# Fitting a nanobody to the ATP synthase epsilon chain

The starting design is a 119-residue nanobody with no reliably predicted position on its target, the epsilon chain of chloroplast ATP synthase. The structures and binding effects described here, however plausible, are computed rather than measured.

Target sequence: MTFNLCVLTPNRIVWDSEVKEIILSTNSGQIGVLQNHAPIATALDIGILRIRLKDRWLTMALMGGFARIGNNEITILVTDAESASDINPQEAQQTLQIAEANLNKAEGKRETIEANLSLRRAKTRVEAIVETIKRIS

Starting nanobody: EVQLVESGGGVVQPGGSLRLSCAASGSISNIAIMAWYRQAPGKQRELVALIMPGEPIYSADSVKGRFTISRVNAKDTVYLQMNSLRPEDTALYYCYMLRSVGGDKAEYWGQGTLVTVSS

In silico complex, binder last:
């Protein structure tokens, strides 16, 4: 049994089709969603979305936003989303190294907050690649 | 089309060391993720270690501190240095390459090299 998942950014529809299950990272932890899940509206932290299809899992990096679950549908609105398959591994690793250096050099509250946010985004992109590789068996 | 050829497997006593090599028939620089997987008898294949174009980024908890993945891009070769070997490390070890160019992905597997750790 499946439900409809829609993942949106301001610029595009990233995903719009039926899925069997998702695992969603929220501000209060991970939740698993199957068909007929009770209604919920929740903020999303920067993190991994895992999507189960008939015979495989897909992984997306989400850069924070909001999810609405109900009526056998899930709508996810995020500031940015990348399928792990679309992430360039060299660019992701370089971005992580730059983000780490920038945090180390950050001065003052605002710069430190911005550097931490960039680091979390960069780590999540690398994590999405690793999670995808882990599931190859 | 890329071919991956593993070597360096063999029989070793517990506590011993081996170095596995994986030679690729094509360039591994800049765009390839390289990994080692292993499959023990009666078990599912598992990821052992992973290296992105720049640096190692993952190793399984069961091998942390004992196994080190490395790559020499000029030789199109990836290595797995295996130290302090244990009987539970006995498995067929596979080299894996994932090339991702512009959203197109190609996966390549080696034939495997057998590592046996027994006294």
């Amino acid at each position: 049994m499946t439900f409809n998942l829609c993942v949106l950014t301001p610029n595009r529809i990233v995903w719009d089709s039926e899925v069997k299950e998702i695992i969603l990272s929220t501000n209060s932890g991970q939740i698993g969603v199957l068909q007929n899940h009770a209604p919920i509206a929740t903020a999303l932290d920067i993190g991994i979305l895992r999507i189960r299809l008939k015979d495989r899992w897909l992984t997306m990096a989400l850069m924070g936003g909001f999810a609405r679950i109900g009526n056998n549908e899930i709508t996810i609105l995020v500031t940015d989303a990348e399928s792990a398959s679309d992430i360039n591994p060299q660019e992701a690793q370089q971005t992580l190294q730059i983000a780490e250096a920038n945090l180390n050099k950050a001065e003052g509250k605002r710069e430190t907050i911005e550097a931490n946010l960039s680091l979390r985004r960069a780590k999540t992109r690398v994590e999405a690649i690793v999670e995808t590789i882990k599931r190859i068996s | 089309e890329v071919q991956l050829v593993e070597s360096g497997g063999g029989v070793v006593q517990p506590g011993g060391s081996l170095r596995l090599s994986c030679a690729a028939s094509g360039s591994i620089s800049n765009i390839a993720i390289m990994a080692w997987y292993r499959q023990a008898p009666g078990k599912q294949r598992e990821l052992v270690a992973l290296i992105m174009p720049g640096e190692p980024i993952y190793s399984a908890d069961s091998v942390k501190g004992r196994f080190t993945i490395s790559r020499v891009n000029a030789k199109d070769t990836v290595y797995l240095q295996m130290n302090s070997l244990r009987p539970e490390d006995t498995a067929l070890y596979y080299c894996y390459m994932l090339r991702s160019v512009g959203g197109d992905k190609a996966e390549y597997w080696g034939q495997g090299t057998l590592v046996t750790v027994s006294s």

Residues are numbered sequentially along each chain, not by an antibody scheme. Every substitution is in the nanobody, whose binding loops are CDR1, CDR2 and CDR3.

## 1. What does M52T/S100W do?

This mutant shortens a CDR2 methionine to threonine and enlarges a CDR3 serine to tryptophan. Neither original residue has dependable contacts. Predicted binding is weaker, and the nanobody's placement remains too uncertain to say why.

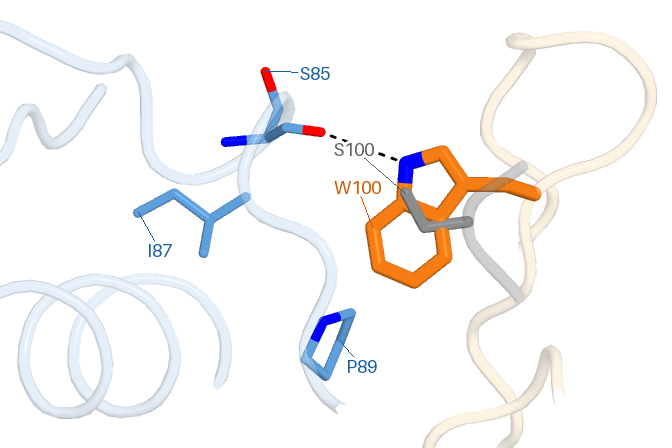
S100W, with the old side chain gray, the new one orange, and target residues S85, I87 and P89 blue. These views use one predicted model apiece and draw its polar contacts as dashes; the discussion ignores those that don't recur across predictions.

## 2. How does M52I/G103P fare?

Again from the starting design, M52 becomes a branched isoleucine and a flexible CDR3 glycine becomes a rigid proline. The predicted effect is negative, with no trustworthy contacts before or after to explain it.

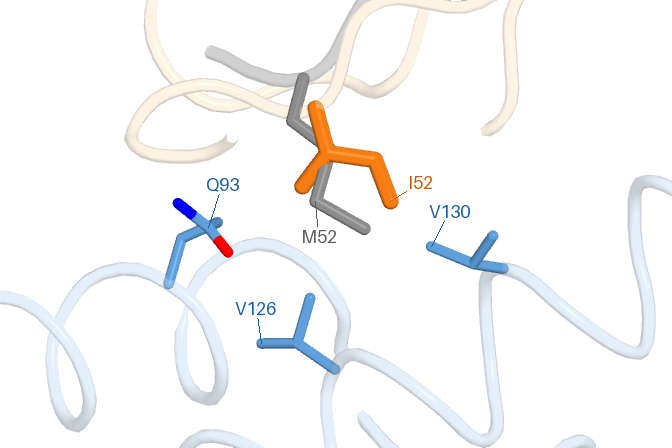
M52I near target Q93, V126 and V130, with the old binder overlaid on the new pose.

## 3. What about M52I alone?

Leaving G103 in place isolates the isoleucine. This mutant is inferior to the start by the score, so M52I carries a cost here even without the proline. Its position on the target is unresolved.

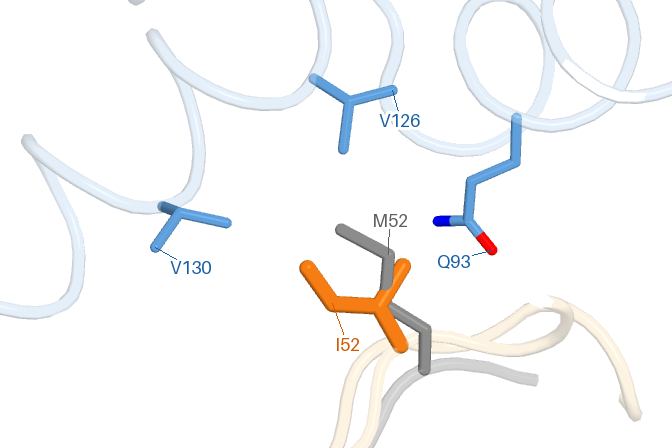
M52I and target Q93, V126 and V130, with the old binder superimposed on the new pose.

## 4. What follows from N30L/K105F?

Hydrophobic side chains replace a CDR1 asparagine and a CDR3 lysine. The pair is predicted to diminish binding. The extra nonpolar surface yields no clear docking arrangement, and the starting design stays.

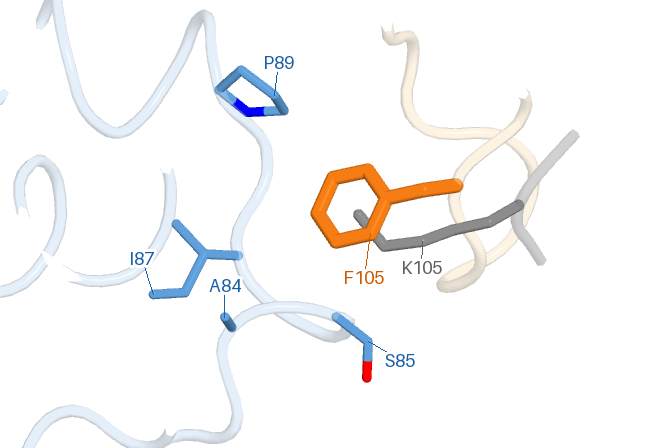
K105F beside target A84, S85, I87 and P89.

## 5. How does M52V compare?

Valine puts a smaller, branched hydrophobic group in place of the CDR2 methionine. It is predicted to be tolerated, with essentially no change. Placement is still uncertain, and the substitution is not kept.

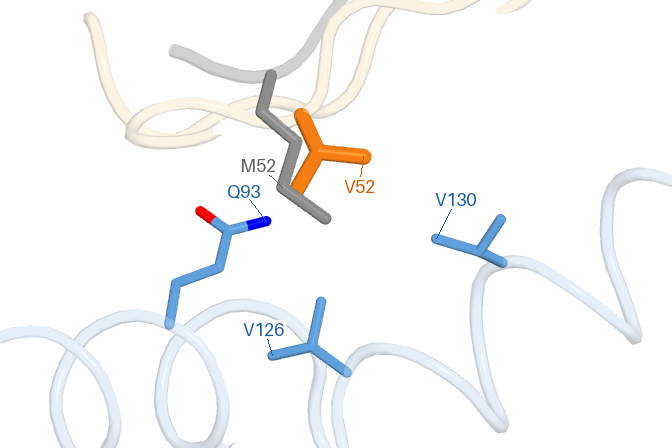
M52V near target Q93, V126 and V130, with the old binder overlaid on the new pose.

## 6. What happens with I33L/S100Y?

A CDR1 isoleucine becomes its isomer leucine, and the CDR3 serine becomes tyrosine. Predicted binding is far stronger, making this the best design so far.

The nanobody now adopts a defined position, with L33 against target P89 and I133, and Y100 also against P89. Together they plausibly form a nonpolar cradle for the proline ring, though neither can be credited alone.

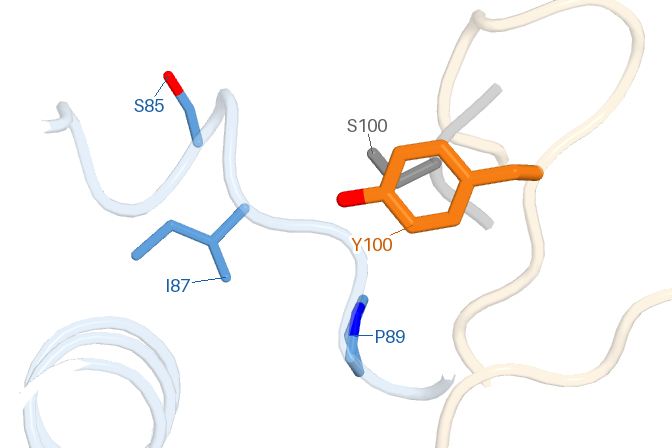
S100Y with target S85, I87 and P89.

## 7. What does L33I/Y100H change?

Both of those partners of target P89 are altered: leucine reverts to isoleucine, and tyrosine becomes the smaller, more polar histidine. The pair is predicted to be severely damaging, so L33 and Y100 remain.

The replacements touch the same target residues as before, which leaves the loss unexplained. Finer differences in shape or polarity may matter.

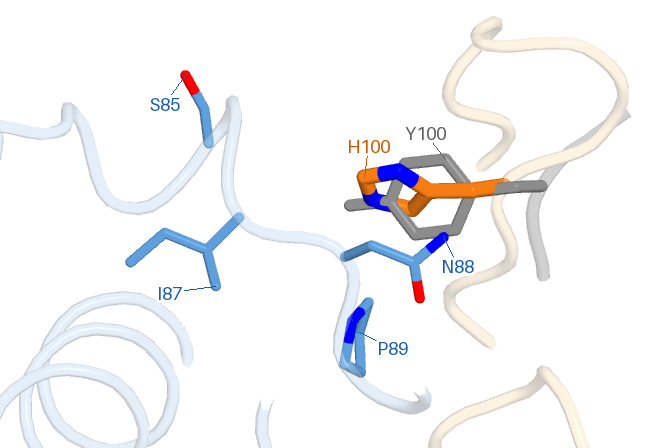
Y100H with target S85, I87, N88 and P89.

## 8. What is the effect of P53N?

In CDR2, P53 rests against target Q90. Replacing it with asparagine is predicted to boost binding, and the substitution is carried forward.

N53 lies against target Q93. Elsewhere, Y100 gains a hydrogen bond to the backbone of target D86, while framework Y37 loses contact with target I136. An amide may suit this glutamine-rich helix, and removing proline may let the loop adjust.

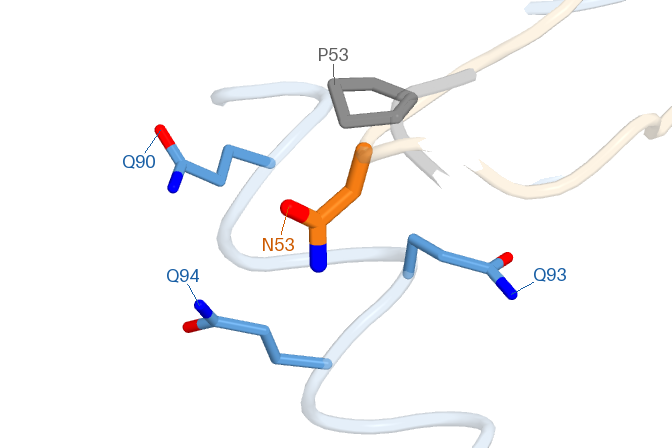
P53N beside target Q90, Q93 and Q94.

## 9. How does Y58W fare?

The CDR2 tyrosine lies across target V130 and K134. With tryptophan there, predicted binding is about the same, and Y58 stays.

The larger ring keeps both partners, and binder M52 picks up target V126. Tyrosine apparently provides enough aromatic surface already.

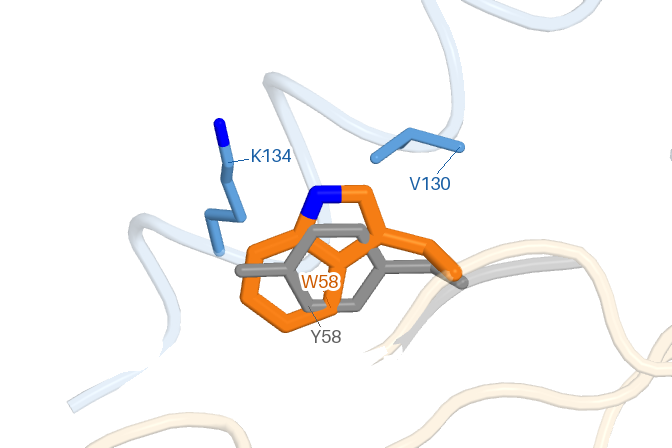
Y58W with target V130 and K134.

## 10. What does M52I do in this setting?

M52 now touches target P89, Q93 and I129. Here isoleucine is predicted to be advantageous, and it joins the best design so far.

I52 keeps P89 and Q93, while neighboring N53 gains hydrogen bonds to target Q93 and the backbone of Q90. In exchange, L50 loses target I133, and Y100 loses target I87 and its bond to D86. The shorter side chain may seat CDR2 more snugly against the helix. The same substitution hurts the starting design, so its value depends on context.

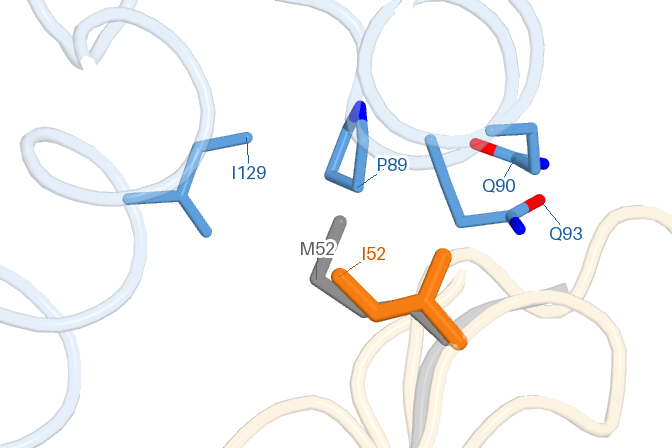
M52I among target P89, Q90, Q93 and I129.

## 11. What comes of Y58T/Y96W?

Y58, against target V130 and K134, shrinks to threonine, while Y96 in CDR3, against target I136, grows to tryptophan. Predicted binding is weaker, and neither is kept.

W96 adds target I133 and A32 reaches target Q90, but T58 loses target K134 and L50 loses target V130. Removing the ring at 58 may outweigh the gains, although the tryptophan could also be responsible.

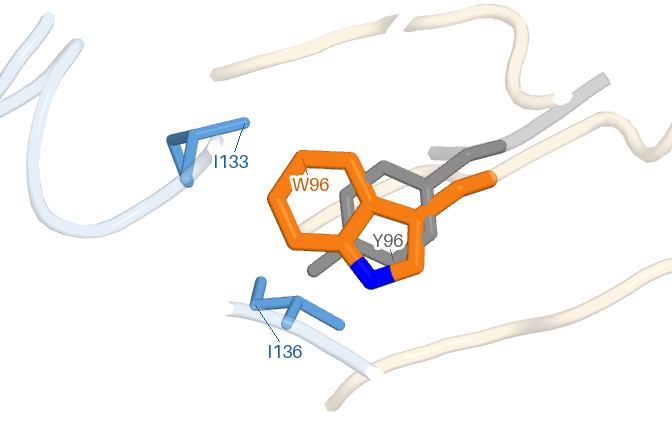
Y96W with target I133 and I136.

## 12. How does I52S compare?

I52, touching target P89 and Q93, becomes a small, polar serine. The predicted effect is strongly negative, so isoleucine stays.

S52 only grazes target P89, Q90 and Q93. N53 gains a hydrogen bond to Q90 but loses its hold on Q93, and L50 regains target I133. Serine probably leaves the site underfilled and its neighbor poorly supported.

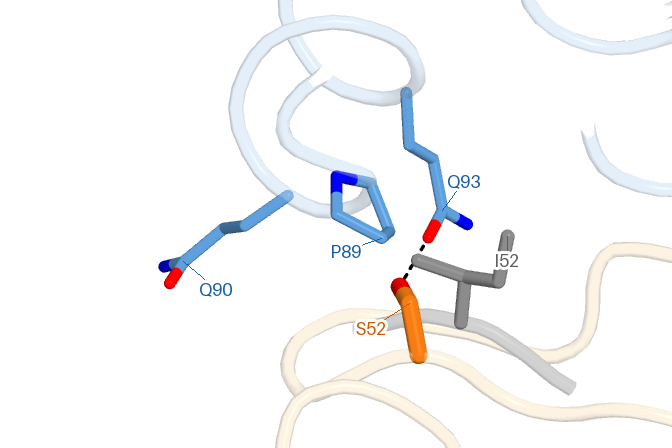
I52S with target P89, Q90 and Q93.

## 13. What happens with L50N/Y58L?

In CDR2, L50 touches target V130, and Y58 covers V130 and K134. Changing them to asparagine and leucine is predicted to diminish binding sharply, and both are dropped.

L58 keeps the tyrosine's partners, N50 shifts to target I133, and Y37 reaches target I136. However, target Q93 loses its hydrogen bond with N53 and its contact with binder E55. A polar amide on a hydrophobic patch is a plausible cost, but the two substitutions cannot be separated.

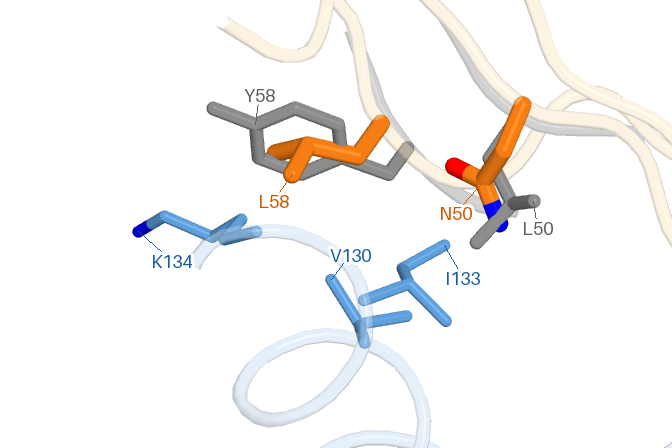
L50N/Y58L with target V130, I133 and K134.

## 14. What does N53D/Y58R do?

This mutant puts a negative charge at N53, which hydrogen-bonds to target Q90 and Q93, and a positive one at Y58, beside target V130 and K134. It is inferior by the score and is set aside.

D53 bonds to target Q94 instead; its side chain cannot donate a hydrogen bond as asparagine's can. R58 keeps V130 and forms a salt bridge with target E127, but sits near the positive K134. These drawbacks may outweigh both the bridge and Y100's restored bond to the target D86 backbone.

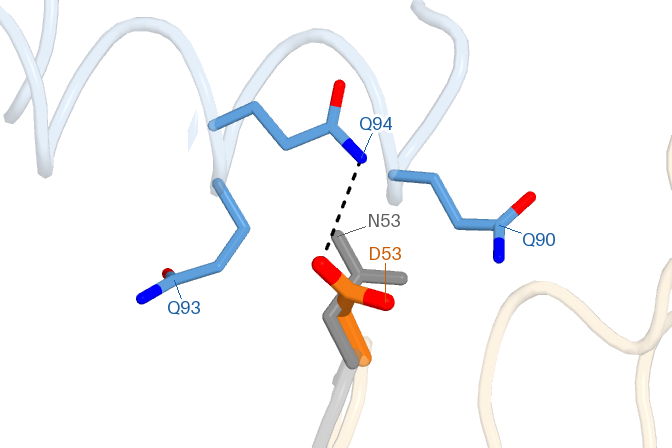
N53D with target Q90, Q93 and Q94.

## 15. What is the effect of I52K?

A long, positively charged lysine replaces the isoleucine against target P89 and Q93. Predicted binding is far weaker, so I52 stays. The nanobody can no longer be placed reliably, perhaps because this site cannot accommodate the length or charge.

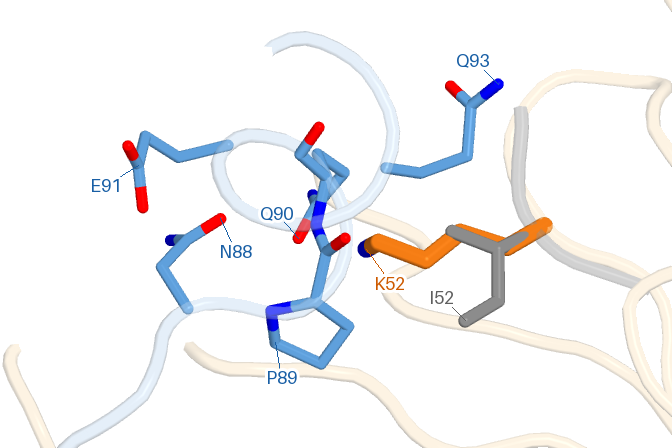
I52K overlaid on the earlier design's pose, with target N88, P89, Q90, E91 and Q93.

## 16. How does I52R fare?

Arginine brings a broad, flat charged group to the same spot by target P89 and Q93. It is predicted to be highly damaging and is not kept. Placement again becomes uncertain, consistent with a poor fit for long, positive side chains.

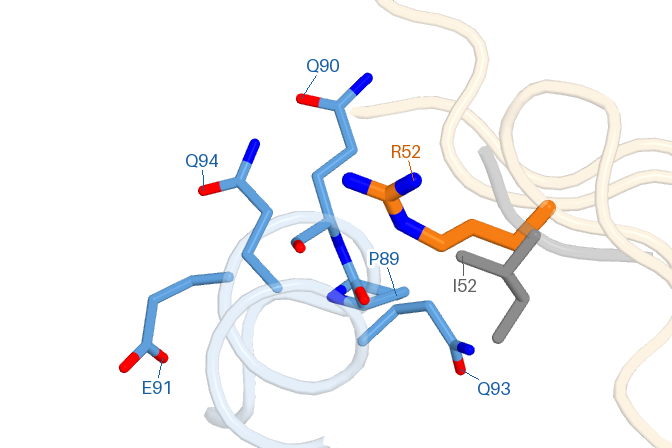
I52R with target P89, Q90, E91, Q93 and Q94.

## What this target wants from a binder

The best design overall is mutant 10, carrying I33L/M52I/P53N/S100Y. It has a confidently modelled interface and far stronger predicted binding than the start.

Final nanobody: EVQLVESGGGVVQPGGSLRLSCAASGSISNIALMAWYRQAPGKQRELVALIINGEPIYSADSVKGRFTISRVNAKDTVYLQMNSLRPEDTALYYCYMLRYVGGDKAEYWGQGTLVTVSS

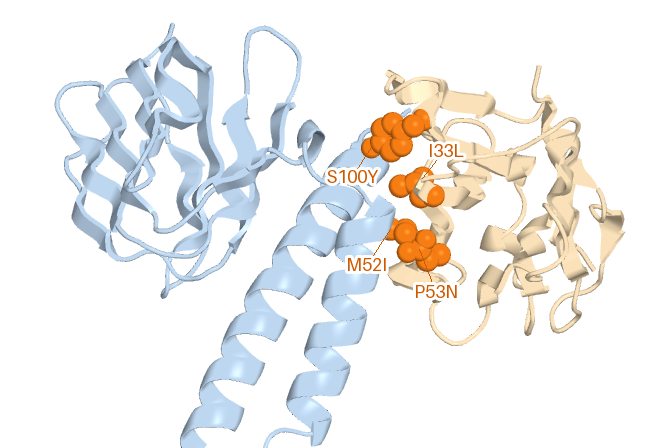
The final complex, with the target pale blue, the binder pale orange, and side chains that differ from the start as orange spheres.

The predictions favor a nonpolar enclosure for target P89, formed by binder A32, L33, I52 and Y100. Leucine at 33 and tyrosine at 100 bring the large gain as a pair. Hydrogen bonds border this patch: N53 and the I31 backbone engage target Q90, N53 also engages Q93, and K105 reaches the backbone of target S85.

Largely hydrophobic contacts cover target V130, I133, K134 and I136, through binder L47, L50, Y58, Y96 and W109. Framework Y37 adds a hydrogen bond to the backbone of target I133.

With that arrangement established, the predictions favor a compact hydrophobic residue at 52, a neutral amide at 53, and probably leucine at 50 and an aromatic ring at 58. They argue most clearly against serine, lysine or arginine at 52. Less certainly, because the evidence comes from paired substitutions, they discourage a polar residue at 50 and charges at 53 and 58.